# Binding a helical surface of HmoA

The surface covered by this 88-residue minibinder was a helical stretch of the bacterial heme-degrading monooxygenase HmoA. Small and nonpolar side chains filled its middle, with glutamate and lysine toward one end and arginines toward the other. All structures and binding effects described here were computed, and none was measured.

Target sequence: MIHIWATVEIGDLEKFVGVFATAGARARRQHGSRSSRVFAVPGDPSQVRVLFEWDSREAFEGFLNDPEVRATMQSSGTVGRPDFLFLDALADLPG

Starting binder sequence: SGFADKLLEKLAERTSGRVAREARRLRREYRRARGAEEKDEVIAELVEVAYEALDEDPELVSNIFGELYAEITEEEREEYEEIVRFLQ

In the starting model, binder helix 3 met the target's T22, A23, R26 and R29, while helix 4 ran from the target's E14 to T22. Helix 5 and the binder's tail reached the target's A21 and R29. Each trial was made on the best design so far.

## Helix 4 beside the target's valines

Trial 1 made the change Y69M in binder helix 4, where the tyrosine had rested against the target's V17. Predicted affinity was far lower, and the starting design was retained. The variant could not be placed on the target with confidence, so its contacts were unknown. A flexible methionine may have been a poor substitute for the broad, rigid face of an aromatic ring.

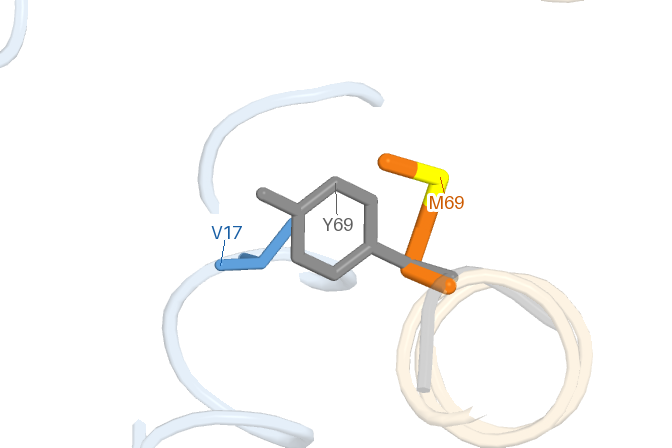
Y69M is laid onto the earlier design's pose near the target's V17, with the old side chain gray, the new one orange and the target residue blue. Only one of the repeated predictions is pictured each time, with dashes for its possible hydrogen bonds; the description keeps to bonds found in a majority of the models.

Trial 2 introduced S62F, also in helix 4. The serine had touched the target's V19 and formed a hydrogen bond with T22. The change was computed to be highly unfavorable and was dropped. No reliable bound arrangement emerged, plausibly because the helices approached too closely here to admit a phenyl ring.

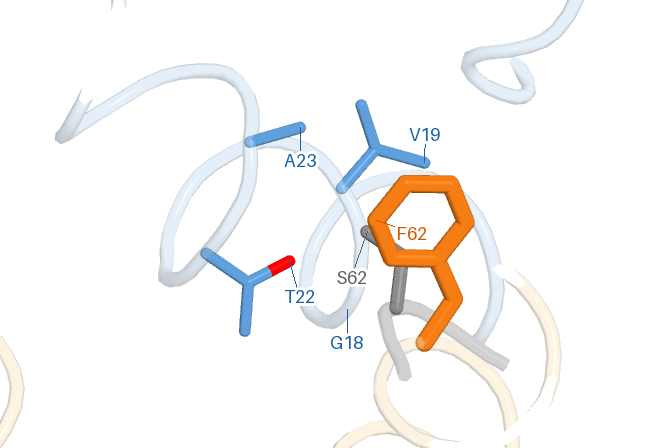
S62F is shown with the target's G18, V19, T22 and A23.

## The binder's C-terminal residue

Trial 3 tested Q88W in the binder's terminal loop. The glutamine had hydrogen-bonded to the backbone of the target's A21, and its own backbone had bonded to the target's R29. The change was predicted to strengthen binding, and this variant became the best design so far.

W88 preserved those hydrogen bonds and also lay against the target's T22, A25 and R26. Tryptophan probably suited the site because its ring NH could donate a hydrogen bond, as the glutamine amide had, while its large face covered more surface. Elsewhere, binder S62 gained contact with the target's G18, and binder E67 came near the similarly charged E14. The hydrogen bonds from binder Y51 to R29 and from binder S62 to T22 disappeared, as did the contact of binder A70 with E14.

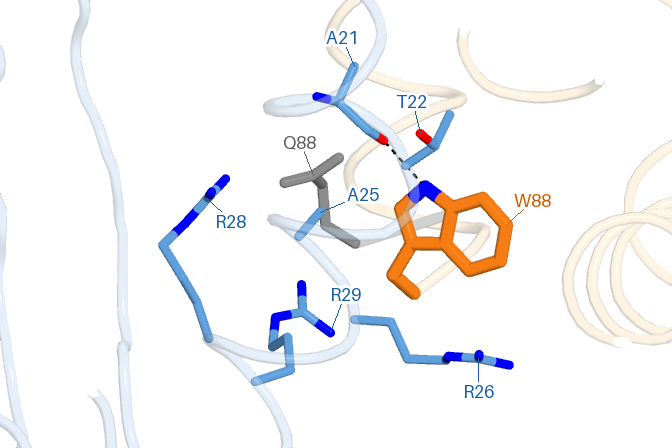
Q88W is shown among the target's A21, T22, A25, R26, R28 and R29.

## Helix 4 around the target's T22

In trial 4, S62G removed a binder side chain that now sat against the target's G18 and V19. The variant was far inferior by the score, so serine stayed. The model gave no dependable pose from which to read a cause. Glycine tends to destabilize helices, and that cost or the lost packing may have mattered in this particular sequence.

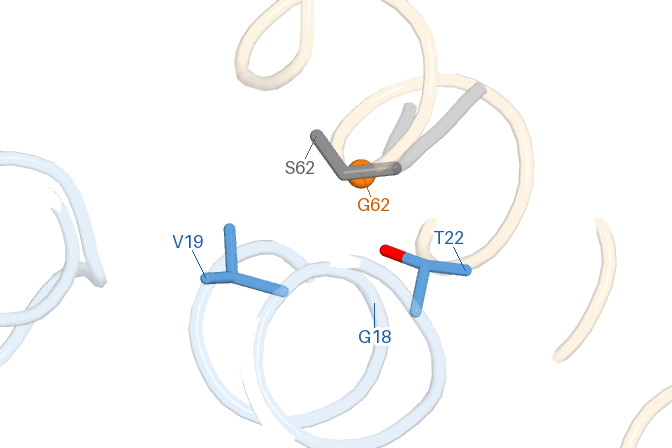
S62G is shown with the target's G18, V19 and T22.

Trial 5 made the change V61R at the neighboring binder position, whose valine had packed against the target's T22. It was predicted to impair binding severely and was discarded. The binder's placement became uncertain. A likely explanation was that a long, charged side chain could neither fit nor stay hydrated where a compact nonpolar one had been.

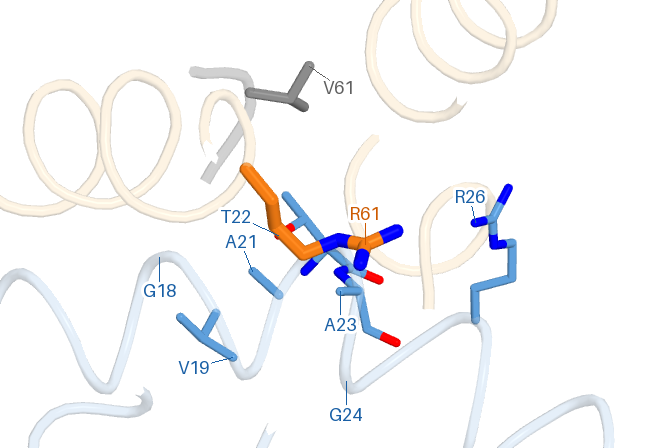
V61R is laid onto the earlier design's pose beside the target's G18, V19, A21, T22, A23, G24 and R26.

Trial 6 tested F65R, one turn farther along the binder helix, where phenylalanine had also leaned on the target's T22. Predicted affinity was much lower, and phenylalanine was kept. Again, no trustworthy complex was obtained. Arginine presumably removed a nonpolar packing surface and brought a charge into the middle of the site, where the target offered no acidic partner.

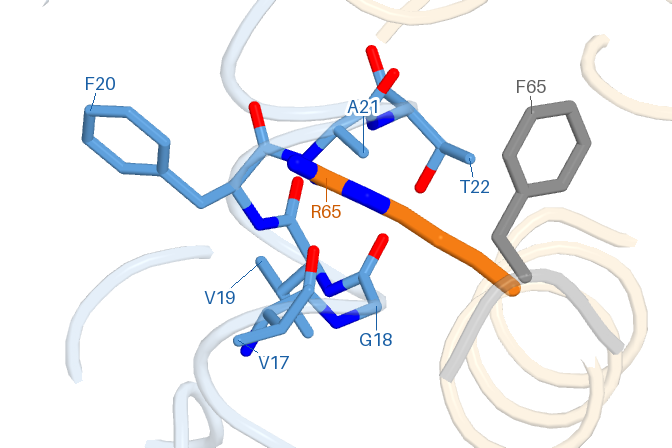
F65R is laid onto the earlier design's pose beside the target's V17, G18, V19, F20, A21 and T22.

## The ends and center of the site

Trial 7 combined Y51R/Y69W/R85N. Binder Y51 in helix 3 had been lying against the target's R26, binder Y69 in helix 4 against V17, and the backbone of binder R85 in helix 5 had hydrogen-bonded to R29. The combination was computed to be favorable, and all three changes were carried forward.

W69 reached the target's L13 as well as V17, whereas R51 only grazed R26 and N85 scarcely met R29. Binder S62 regained its hydrogen bond to T22 but left G18, binder A70 returned to E14, and binder V61 lost its packing against T22. Wider coverage of nonpolar residues by the indole ring was a plausible source of the gain, but no change was tested separately, so none could be given the credit.

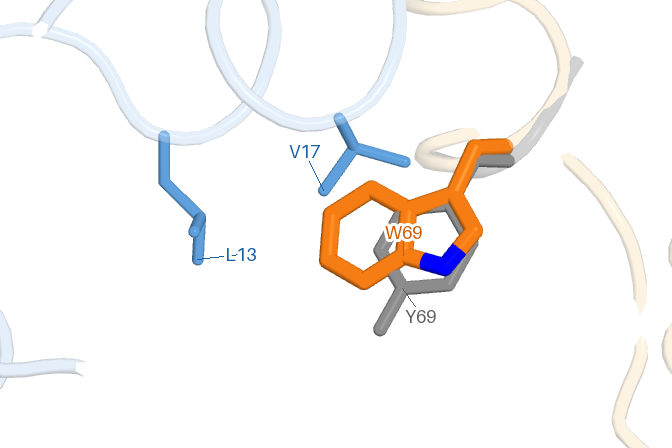
Y69W is shown with the target's L13 and V17.

Trial 8 applied S62G to this new background, in which the binder's serine touched the target's V19 and hydrogen-bonded to T22. The change was predicted to improve binding, and the glycine variant became the best design so far.

G62 made only glancing contact with the target's G18, V19 and T22. However, binder V61 settled against T22 again, and binder N63 formed a hydrogen bond with the target's K15. Removing the side chain may have let the helices fit together more closely. The same change had been very unfavorable in trial 4, so its computed effect depended on the changes from trial 7, which perhaps held the binder well enough for glycine's small size to become useful.

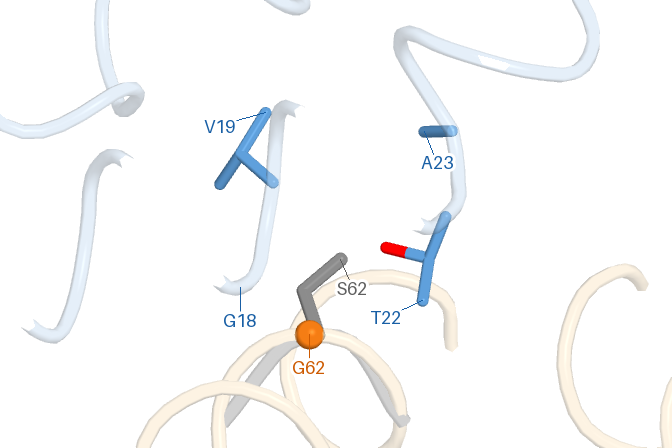
S62G is shown with the target's G18, V19, T22 and A23.

## The charged edge at the target's E14 and K15

Trial 9 made the change N63D in binder helix 4, replacing the asparagine that had hydrogen-bonded to the target's K15. Predicted affinity was about the same, and asparagine remained. D63 hardly reached K15, so the opposite charges formed no salt bridge. General electrostatic attraction may have offset the lost bond, or that bond may have contributed little.

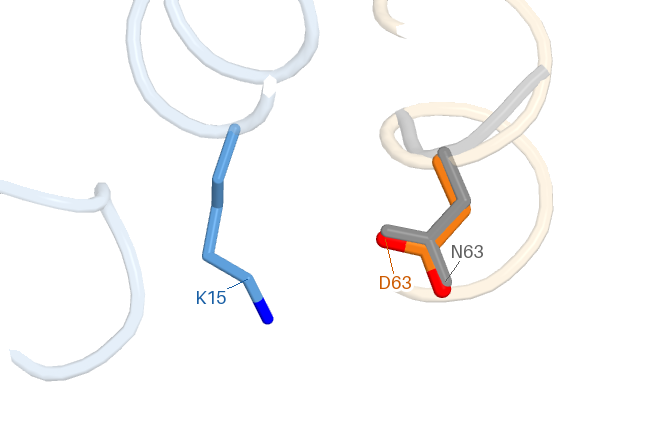
N63D is shown beside the target's K15.

Trial 10 reversed a charge in the same helix with E67K. The binder's glutamate had been close to the target's E14, which was also negative. By the score, the variant was neither superior nor inferior, and it was not adopted. K67 lay against E14 and formed a salt bridge with it, but the target's K15 lost its salt bridge to binder E59 and its hydrogen bond to binder N63. These effects may have canceled, and charge pairs exposed to water often contribute little in any case.

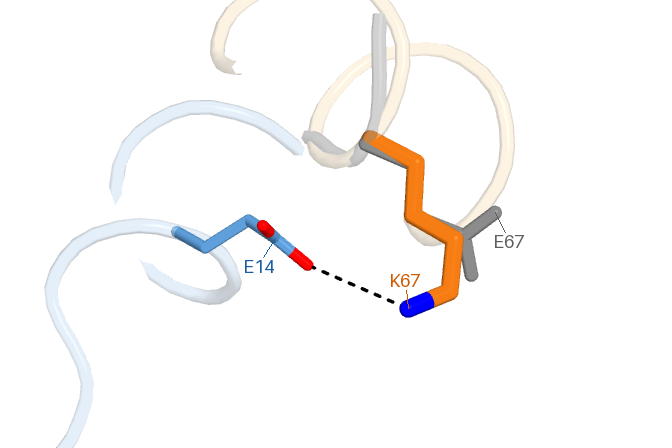
E67K is shown beside the target's E14.

## The terminal loop near the target's A25 and R26

Trial 11 restored the binder's original last residue through W88Q. The tryptophan had covered the target's T22, A25 and R26 while hydrogen-bonding to the backbone of A21. The reversal was predicted to weaken binding greatly, so tryptophan stayed.

Q88 instead touched A25 and R29 and bonded to the backbone of R26. Binder N63 lost its bond to K15, binder Y80 its packing against A21, and binder N85 a backbone bond to R29 that had been present in the best design so far. Together with trial 3, this suggested that the large ring helped seat this end of the binder in a way that glutamine could not.

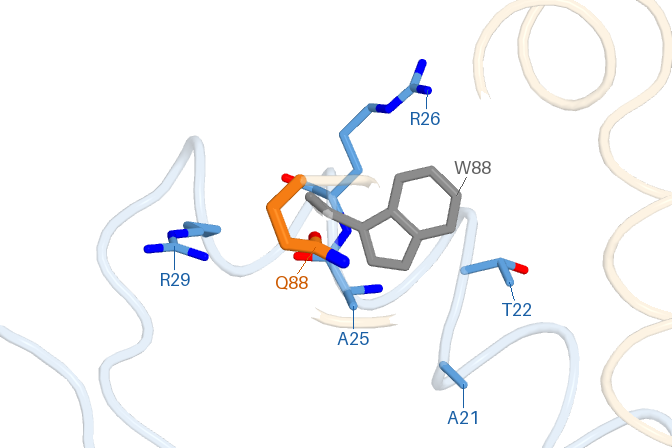
W88Q is shown among the target's A21, T22, A25, R26 and R29.

## Helix 4 from position 65 to 69

Trial 12 tested E67D, shortening the binder's acidic side chain near the target's E14. The change was computed to be strongly unfavorable and was set aside. D67 remained near the negative charge of E14, and binder E59 and N63 lost their interactions with the target's K15. Those same losses had accompanied E67K without an overall penalty, so the contacts did not explain the result. Aspartate's weaker tendency to form helices was one possible cause.

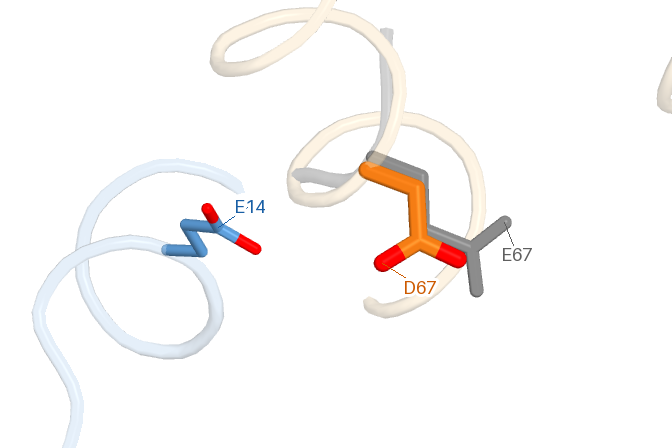
E67D is shown beside the target's E14.

In trial 13, F65T replaced the binder ring that had rested on the target's T22. The result was far inferior by the score, and F65 was retained. T65 still touched T22 and also met the target's G18, but binder Y80 lost contact with A21 and binder N85 lost a hydrogen bond to R29. Threonine is small, branched near the backbone and poorly suited to helices. Like arginine, it probably could not reproduce the broad nonpolar packing of phenylalanine.

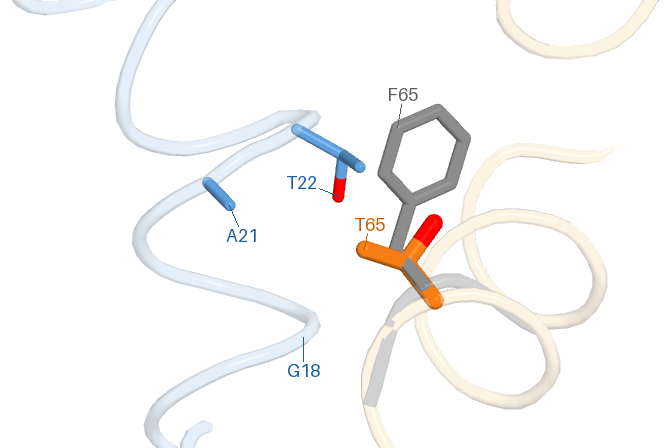
F65T is shown with the target's G18, A21 and T22.

Trial 14 introduced W69A where the binder's tryptophan had spanned the target's L13 and V17. Predicted affinity was far lower, and the change was rejected. The variant had no convincing position on the target. A methyl group was presumably too short to cover this patch, and the earlier methionine result likewise pointed to a preference for a large aromatic side chain.

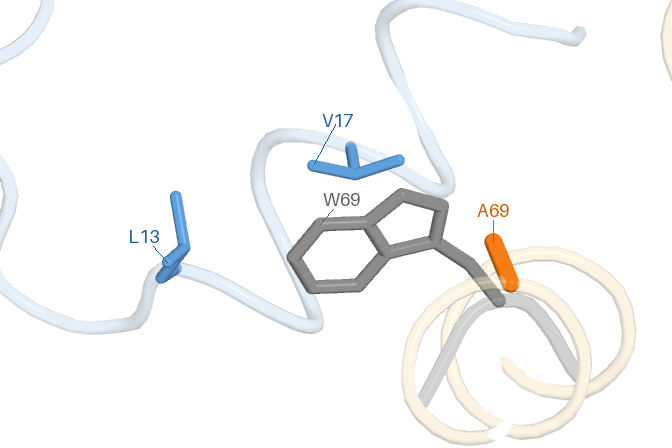
W69A is laid onto the earlier design's pose near the target's L13 and V17.

Trial 15 returned with E67H to the binder glutamate near the target's E14. Computed binding was essentially unchanged, and glutamate stayed. The backbone of H67 hydrogen-bonded to E14, while binder E59 and N63 again lost their links to K15. As with lysine, removing the negative charge brought no net gain, suggesting that the repulsion was mild or that relieving it carried a matching cost.

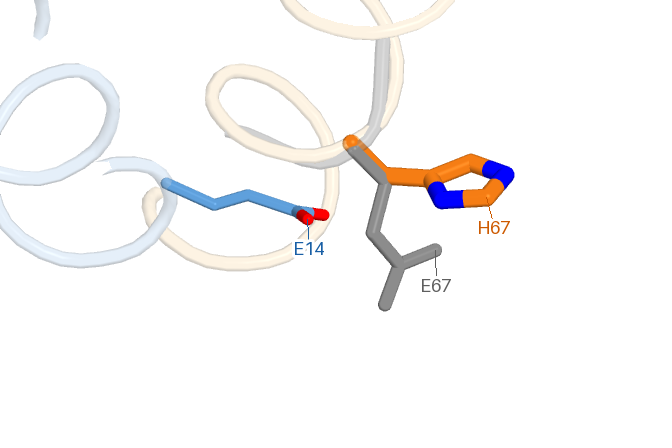
E67H is shown beside the target's E14.

## Helix 5 against the target's A21

Trial 16 made the change Y80F in binder helix 5, removing the hydroxyl from a ring that had lain against the target's A21. Predicted affinity was higher, and the change was kept. F80 still rested on A21, so the contacts offered no clear explanation. Phenylalanine may have avoided the cost of partly burying a hydroxyl against a nonpolar surface.

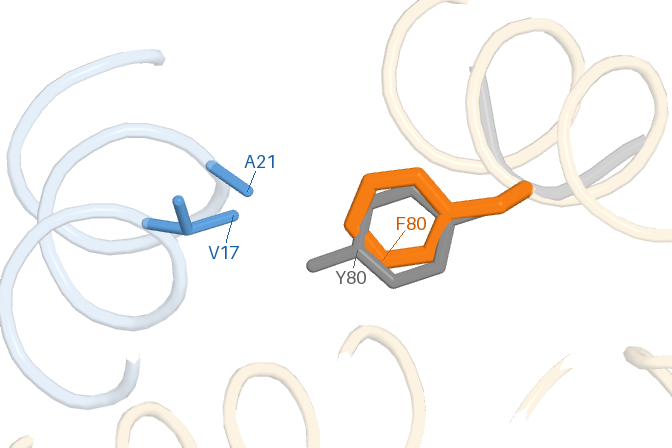
Y80F is shown with the target's V17 and A21.

## The interface as a whole

The best design overall came from trial 16 and carried Y51R/S62G/Y69W/Y80F/R85N/Q88W. It was far superior to the start by the score, and its interface was predicted with confidence.

Final binder sequence: SGFADKLLEKLAERTSGRVAREARRLRREYRRARGAEEKDEVIAELVEVAREALDEDPELVGNIFGELWAEITEEEREEFEEIVNFLW

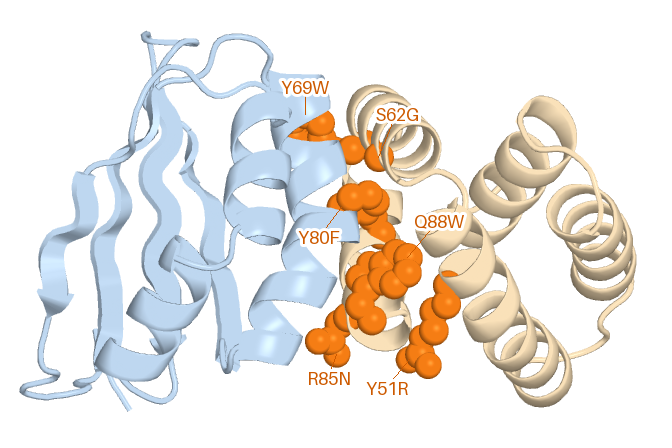
The final complex is shown with the target pale blue, the binder pale orange and the side chains that differ from the start as orange spheres.

The predictions favored aromatic binder residues over this target's small and nonpolar side chains: F65 on T22, W69 across L13 and V17, F80 on A21, and W88 over T22, A25 and R26 with a hydrogen bond to the A21 backbone. Binder V61 supplied compact nonpolar packing. Binder L54, A70 and V84 added further packing and D55 formed a salt bridge with R26, although these positions were never varied. Binder N85 hydrogen-bonded to R29 but was never tested alone.

At binder position 62, the predictions favored a small residue, with glycine preferred only after Y51R/Y69W/R85N. They gave no reward for matching the charges of the target's E14 or K15 from positions 67 or 63. They argued against arginine at binder positions 61 and 65, a bulky ring at 62, aspartate at 67, and giving up the aromatic side chains at 65, 69 and 88.